Engineer: The target is a DUF1827 domain-containing protein from Amylolactobacillus: MHLIDVTNSYRRMVENQLAATDANLIKVYSLGNTTVIYSEARRHIDAVISNKVRKIKQMEVDFVIDNLFEKEIRPKLEINETERHRVIDITLRRETA

The starting antibody Fv, numbered sequentially along each chain, is: VH: EVQLLESGGGLVQPGGSLRLSCAASGLTFDDYDMTWVRQAPGKGLEWVSGISGSGSKIYYADSVKGRFTISRDNSKNTLYLQMNSLRAEDTAVYYCAKDRTILGYADYWGQGTLVTVSS VL: DIQMTQSPSSLSASVGDRVTITCRSSQGNEFFLAWYQQKPEKAPQSLIYAADFLQSGVPSRFSGSGSGTDFTLTISNLQPEDFATYYCQQHYNGPWTFGGGTKVEIK

The predicted pose of the binder on its target:
């Protein structure tokens, strides 16, 4: 499995979301048929994992965490998923100084 | 459990002012974008204004620019809408809503507060 | 601004029916389209986001589809609690805009 940076294919969405949110970096990755929208802001890091046709596999979640988040921080991650498990929302919140 | 509660609605004359509040609980408030959406009696939903989690990004519908001011106090978990120069067409139920930070849709709504602008 | 044209404005249906509601945007939204359900005298509730992903707790008889400019909401096996007004909303570009709504009424 490899994350492929496809941000340029989504540049209009990325520009619109950067203008409307506190995010200072947004990247879009492809993992086969699974899409990962990754964002960083001062106080949180988010990943939205989505697949239009099937449930997200645990191995895909684990791969995203291991490659976009450090695996030792898993106890600090907030993971939310939809009823059909086609979207998983991962948040790492950072304490302020 | 996320809860949003609007207050401050009421009857006001045209040209008057009103300040709406939305108290939020059950979330880390400053992580989330917030929005005001209104609904005139018998009409559809109309987006009014939005503010980013930090308060650094602010947007208004053209129909309210220059008259309404959105703000937030993250230390009090409260969203505000200052409404000035009110007009009859501003009569509506005003909802506050929580957006997802990156996806920008309202996933939790308050129960609404009614603003009536009438002579 | 992105304008959202929703159709039909109202429809009548019976319990058990399948209904389809459409939403067209004035420019491409990719998949950034949400659906809301609103019952009389109540606040709207999130139903679907990103065109076809059900919000937590939403029954599987609801489904969304589409991308770009043309989006649909389908309700299969319509239940008594599904008689409500439905709104689409683009969340691609601020300001966020809503469709005009579709009232689903009992026949």
């Amino acid at each position: 499995m490899h994350l492929i940076d496809v941000t340029n294919s989504y540049r209009r969405m990325v520009e619109n979301q950067l203008a409307a949110t506190d995010a200072n970096l947004i990247k879009v990755y492809s993992l086969g048929n699974t899409t990962v929208i990754y964002s960083e802001a001062r106080r949180h890091i988010d990943a939205v994992i989505s697949n239009k046709v099937r449930k997200i596999k645990q191995m895909e979640v684990d791969f995203v965490i291991d490659n976009l988040f450090e695996k030792e921080i898993r106890p600090k991650l907030e993971i939310n998923e939809t009823e059909r498990h086609r979207v998983i929302d991962i948040t790492l919140r950072r304490e302020t100084a | 459990e996320v809860q949003l509660l609007e207050s401050g609605g009421g009857l006001v004359q045209p040209g008057g002012s009103l300040r709406l509040s939305c108290a939020a609980s059950g979330l880390t408030f400053d992580d989330y974008d917030m929005t005001w959406v209104r609904q005139a009696p018998g009409k559809g939903l109309e987006w009014v204004s939005g503010i980013s989690g930090s308060g650094s990004k602010i947007y208004y519908a053209d129909s309210v620019k220059g008259r309404f001011t959105i703000s937030r106090d993250n230390s009090k978990n409260t969203l505000y809408l200052q409404m000035n120069s009110l007009r009859a067409e501003d009569t509506a139920v005003y909802y506050c809503a929580k957006d997802r930070t990156i996806l920008g849709y309202a996933d939790y709504w308050g129960q609404g507060t009614l603003v009536t602008v009438s002579s | 601004d992105i304008q959202m044209t929703q159709s039909p404005s109202s429809l009548s249906a019976s319990v058990g029916d399948r209904v389809t509601i459409t939403c067209r945007s004035s420019q491409g939204n990719e998949f950034f389209l949400a659906w809301y359900q609103q019952k009389p005298e109540k606040a709207p509730q999130s139903l679907i986001y990103a065109a076809d992903f059900l919000q937590s707790g939403v029954p599987s008889r609801f489904s969304g589809s589409g991308s770009g400019t043309d989006f649909t909401l389908t309700i299969s096996n319509l239940q008594p609690e599904d008689f409500a007004t439905y709104y689409c909303q683009q969340h691609y570009n601020g300001p966020w805009t809503f469709g005009g709504g579709t009232k689903v009424e009992i026949k």

Analyst: Every structure and binding outcome here is a computed prediction, not a measurement.

Engineer: Does heavy K57W with light Y92D improve predicted binding?

Analyst: No, it makes it far worse. In the parent, heavy Lys57 hydrogen-bonds to the backbone of target Leu18 and Thr21, and light Tyr92 rests against target Arg12 and Met13. The new design has no reliable pose, and either substitution could be responsible.

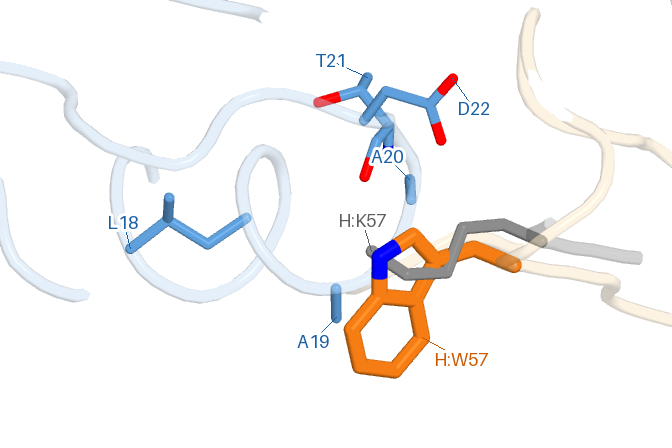
Heavy K57W near target Leu18, Ala20 and Thr21, with the old side chain gray, the new one orange and the target blue. Here and below, any dashes link polar atoms that lie close in one sampled model; the text follows the consensus of the predictions, so the two can differ.

Engineer: Will light D52F let the binder engage the target more strongly?

Analyst: No, about as strongly in the prediction. Light Asp52 only grazes target Lys52, while phenylalanine lies against target Arg86 and Val87. The added contact brings no clear benefit, so the parent stays.

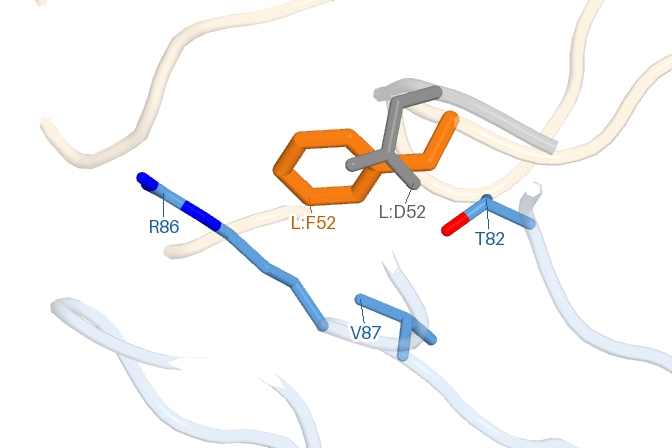
Light D52F near target Arg86 and Val87, with the old binder overlaid on the new pose.

Engineer: Where does light E30D with light Y92L land relative to the parent?

Analyst: On par in predicted binding. Light Glu30 hardly reaches target Tyr10, whereas aspartate forms a salt bridge with target Lys52. Leucine at light 92 keeps the tyrosine's contact with target Met13 but loses Arg12. Gain and loss may cancel, and neither substitution is kept.

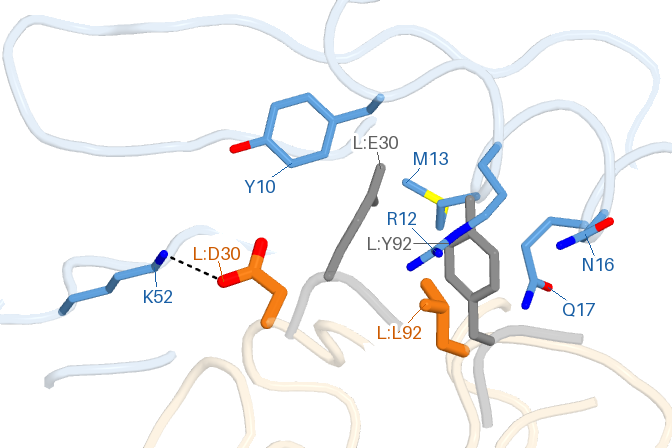
Light Y92L and E30D near target Arg12, Met13 and Lys52.

Engineer: Does heavy S56R with heavy R100P weaken the interaction?

Analyst: Yes, it is predicted to, and no dependable pose emerges. Heavy Ser56 hydrogen-bonds to target Asp22, and heavy Arg100 pairs with target Asp89. Proline cannot make that salt bridge and arginine may crowd the serine's site, but their effects cannot be separated.

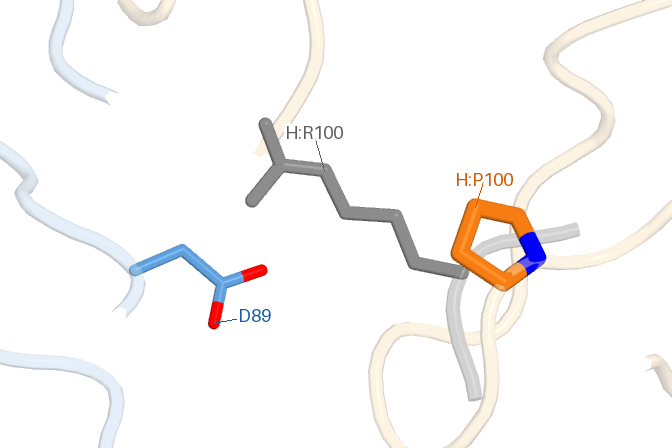
Heavy R100P near target Asp89.

Engineer: Is the binder worse after light D52I with light P95R?

Analyst: No, it is predicted to bind better, and this becomes the parent. Isoleucine packs against target Lys52, which the aspartate only brushed. Light 95 has no steady target contact as either residue. Light Phe31 also shifts from target Lys52 to Met13 and Ile37. The gain may come from loop rearrangement, and it belongs to the pair.

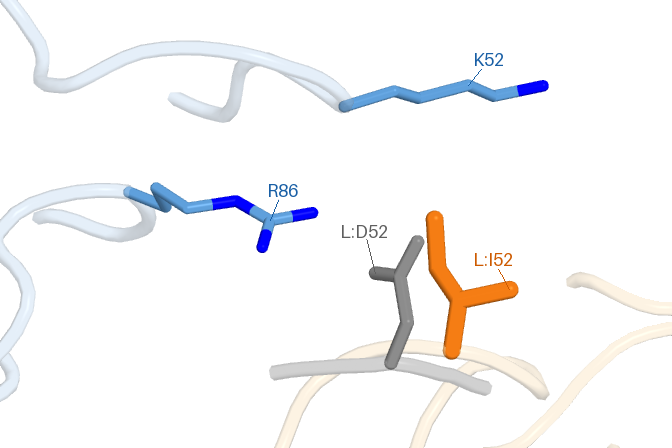
Light D52I near target Lys52 and Arg86.

Engineer: What is the predicted effect of heavy R100E with light Y49L on complex formation?

Analyst: It is strongly disfavoured, with no trustworthy pose. Glutamate puts a negative charge where heavy Arg100 pairs with target Asp89, and leucine removes the framework ring that lies on target Val87. Charge repulsion and lost packing are both plausible causes.

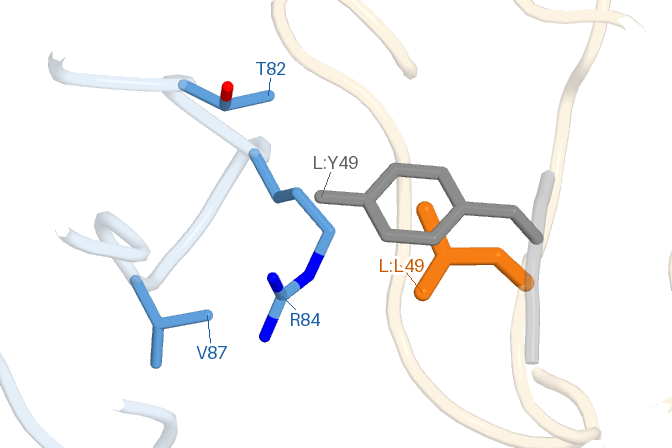
Light Y49L near target Thr82, Arg84 and Val87.

Engineer: Does heavy T101K improve predicted binding?

Analyst: Yes, and it is carried forward. Heavy Thr101, in CDR-H3, has no lasting target contact. Lysine reaches the target's strands, forming a salt bridge with Asp46 and a hydrogen bond to Thr91, while heavy Ile102 gains target Val48. These apparently outweigh the nearby positive charge of target Arg93 and the loss of its hydrogen bond with heavy Tyr32.

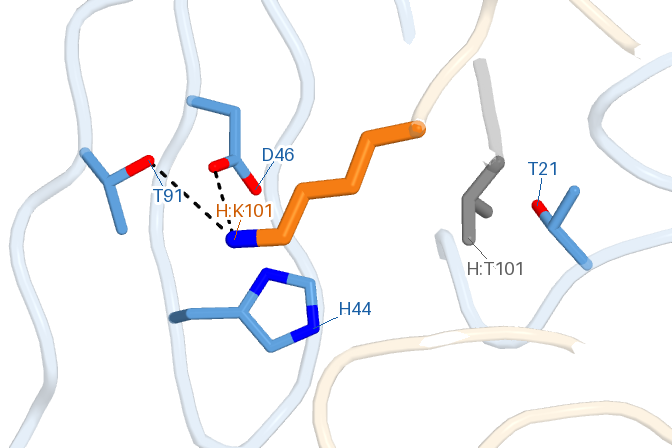
Heavy T101K near target Asp46 and Thr91.

Engineer: Will light H91Y let the binder engage more strongly?

Analyst: No, far less strongly, by the prediction. Both histidine and tyrosine at this CDR-L3 position hydrogen-bond to target Gln17, and tyrosine adds packing there. However, heavy Ser52 loses target Thr21, and heavy Lys57 loses its bond to target Leu18. The larger ring may disturb how the heavy chain sits.

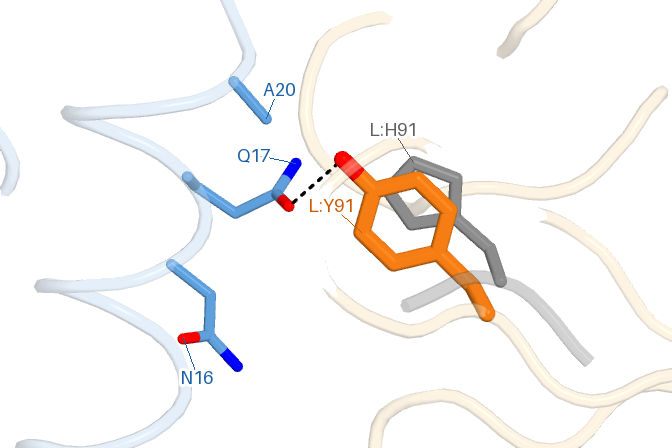
Light H91Y near target Asn16, Gln17 and Ala20.

Engineer: Where does heavy K101G land relative to the parent?

Analyst: Below it in predicted binding. Glycine gives up the links to target Asp46 and Thr91 and only skims Gln17. Heavy Ile102 moves from target Ser39 and Val48 toward Gln17 and Ile26, which suggests the lysine also positions its neighbour.

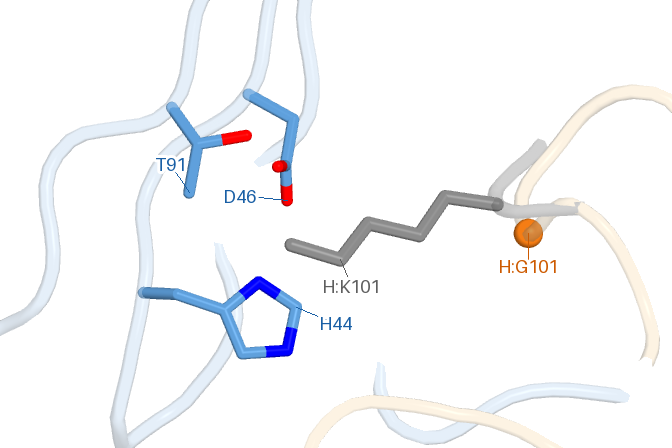
Heavy K101G near target Asp46 and Thr91.

Engineer: Does heavy S54N with light H91Y weaken the interaction?

Analyst: Yes, the predicted weakening is large. Asparagine keeps the backbone bond to target Asp22 but replaces serine's other hydrogen bond with packing. Light Tyr91 still bonds to target Gln17, and heavy Ser52 again loses target Thr21. H91Y alone causes a large drop, so the cost of S54N is unclear.

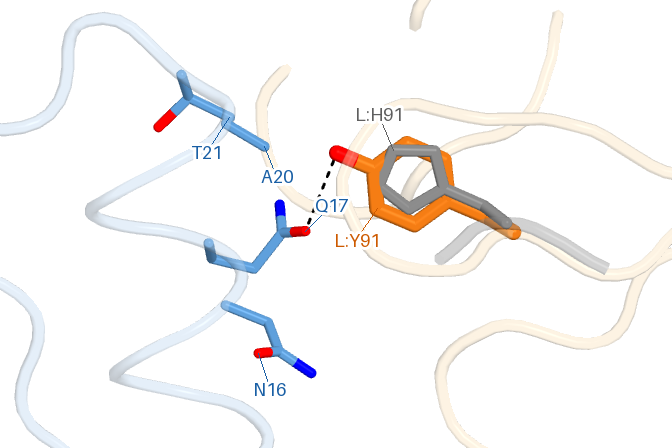
Light H91Y near target Asn16, Gln17 and Thr21.

Engineer: Is the binder worse after light Y49V?

Analyst: Yes, it is predicted to bind worse. Light Tyr49 leans on target Val87, which valine seems too short to reach. Light Leu54 and Val58 also lose their contacts with target Arg84, so the ring probably supports this whole edge of the interface.

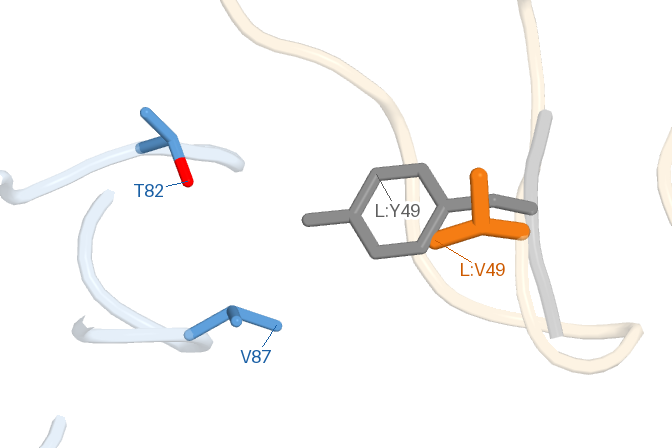
Light Y49V near target Thr82 and Val87.

Engineer: What does light F53L with light N93L do to complex formation?

Analyst: It is predicted to be disfavoured. Light Phe53, in CDR-L2, covers target Ser50, Asn51, Lys52, Arg86 and Val87, a patch leucine only grazes. At light 93, leucine still touches target Asn16, but asparagine's backbone hydrogen bond to it is gone. Either loss could matter.

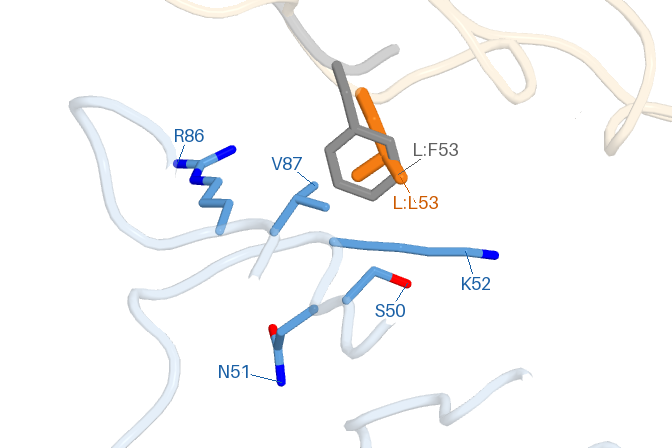
Light F53L near target Ser50, Asn51, Lys52, Arg86 and Val87.

Engineer: Does light F32L improve predicted binding?

Analyst: Yes, and this is the new parent. Light Phe32, in CDR-L1, meets target Met13, Asn16 and Gln17. Leucine keeps Met13 and Gln17, while light Asn29 now hydrogen-bonds to target Asn16 and light Glu30 packs against target Tyr10. The smaller side chain probably lets the loop settle against the helix.

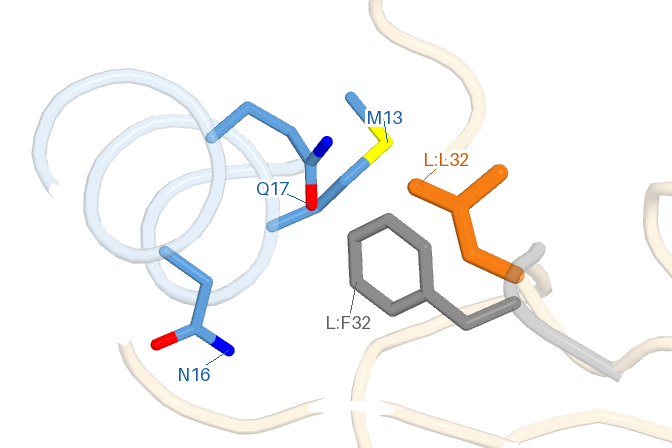
Light F32L near target Met13, Asn16 and Gln17.

Engineer: On this parent, will heavy S54N with light H91Y give stronger engagement?

Analyst: No, the prediction is far weaker, without a credible pose. The substitutions alter heavy Ser54, which bonds to target Asp22, and light His91, which packs against target Asn16 and Gln17. The smaller light 32 apparently does not rescue the pair.

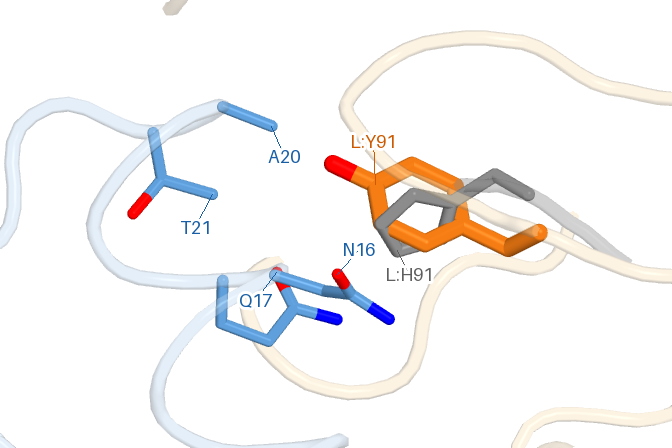
Light H91Y near target Asn16, Gln17, Ala20 and Thr21.

Engineer: Where does light G28Y with light Q55Y land?

Analyst: Below the parent in predicted binding. Light Gly28 makes a backbone hydrogen bond to target Arg12. Tyrosine there holds no contact, and light Asn29 loses target Asn16. Light 55 scarcely meets target Glu83 either way. The loop may need glycine's flexibility, though G28Y is not isolated.

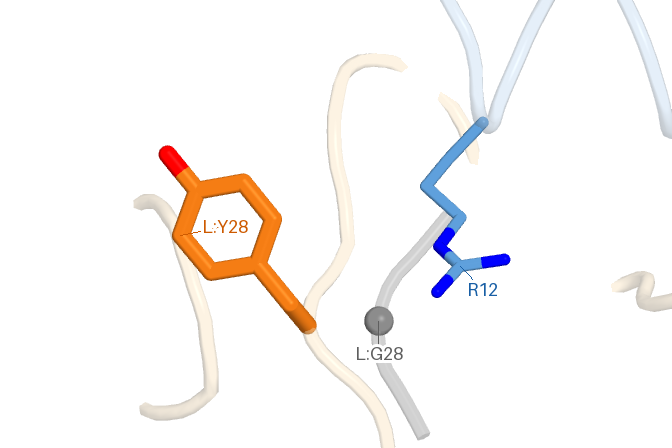
Light G28Y near target Arg12.

Engineer: Does light H91Y alone weaken this parent's interaction?

Analyst: Yes, the predicted loss is large. Tyrosine keeps histidine's hydrogen bond to target Gln17, but its packing moves from Asn16 to Ala20. Light Asn29 loses target Asn16 too. Even with new heavy-chain contacts to target Ala20, the ring seems too bulky for this site.

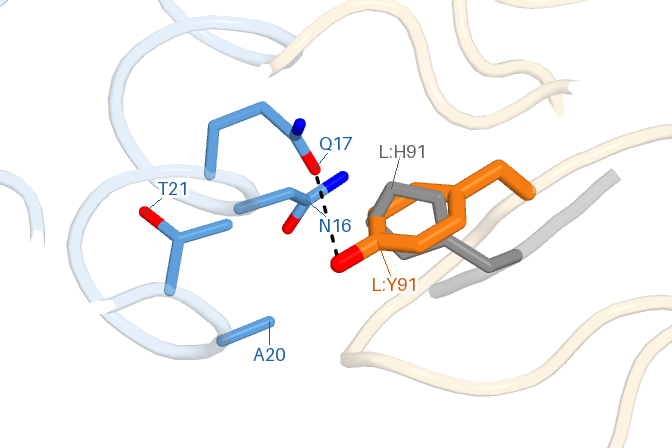
Light H91Y near target Asn16, Gln17 and Ala20.

Engineer: Is the binder worse after heavy D99E with light E30D?

Analyst: No, it is predicted to bind better, and both are kept. Light Asp30 retains glutamate's packing on target Tyr10 and Met13 and adds a hydrogen bond to the Met13 backbone. Heavy 99 has no steady contact before or after, but heavy Ile102 gains target Asp46 and heavy Leu103 gains target Val48, perhaps through a shift in CDR-H3. Neither substitution can take the credit alone.

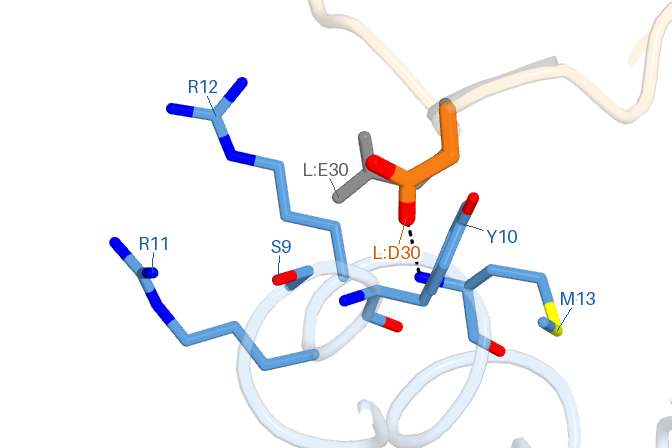
Light E30D near target Tyr10 and Met13.

Engineer: What is predicted for complex formation after heavy I102V with light F53I?

Analyst: It is strongly disfavoured. Heavy Ile102 lies across target Ile37, Ser39, Asp46, Ala47 and Val48, while valine retains only the link to Gln17. Isoleucine at light 53 touches target Glu83 and Val87 but abandons the rest of phenylalanine's patch. Both packing losses probably contribute, despite a new salt bridge from heavy Arg100 to target Glu83.

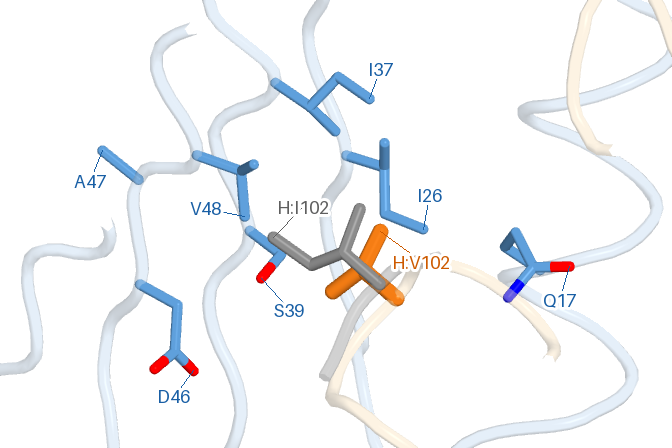
Heavy I102V near target Gln17, Ile37, Ser39 and Val48.

Engineer: Which design is best overall?

Analyst: The one carrying heavy D99E and T101K with light E30D, F32L, D52I and P95R. It is predicted to bind far better than the start, with a confidently modelled interface: VH: EVQLLESGGGLVQPGGSLRLSCAASGLTFDDYDMTWVRQAPGKGLEWVSGISGSGSKIYYADSVKGRFTISRDNSKNTLYLQMNSLRAEDTAVYYCAKERKILGYADYWGQGTLVTVSS VL: DIQMTQSPSSLSASVGDRVTITCRSSQGNDFLLAWYQQKPEKAPQSLIYAAIFLQSGVPSRFSGSGSGTDFTLTISNLQPEDFATYYCQQHYNGRWTFGGGTKVEIK

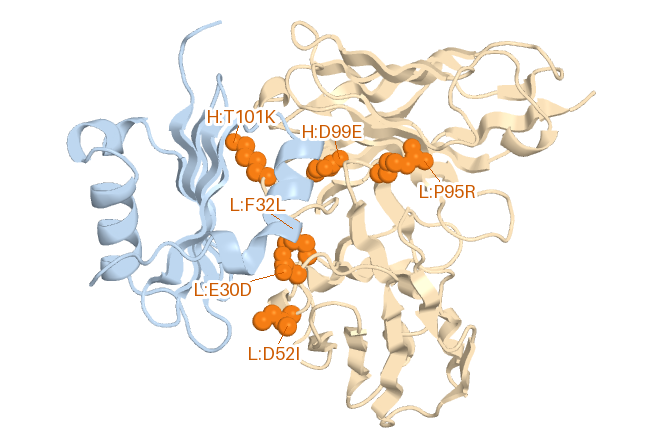
The final complex, with the target pale blue, the binder pale orange and side chains that differ from the start as orange spheres.

Engineer: What does this target want from a binder?

Analyst: The predictions favour positive side chains facing its acidic strand residues, with heavy Lys101 at target Asp46 and heavy Arg100 at target Asp89. Beside them, heavy Ile102 and Leu103 supply hydrophobic packing around target Val48. Small hydroxyl side chains at heavy 52, 54 and 56 surround target Asp22, and heavy Lys57 bonds to the nearby backbone.

On the light chain, the predictions favour aromatic rings at 49 and 53 against target Val87 and its neighbours. The target helix around Met13, Asn16 and Gln17 suits more compact residues: leucine at light 32, histidine at light 91, and polar partners at light 29 and 30.

They argue most clearly against tyrosine at light 91, glycine at heavy 101 and valine at light 49. Shrinking heavy 102 or light 53, replacing heavy Arg100 and enlarging light Gly28 also look unfavourable, though that evidence comes only from paired substitutions.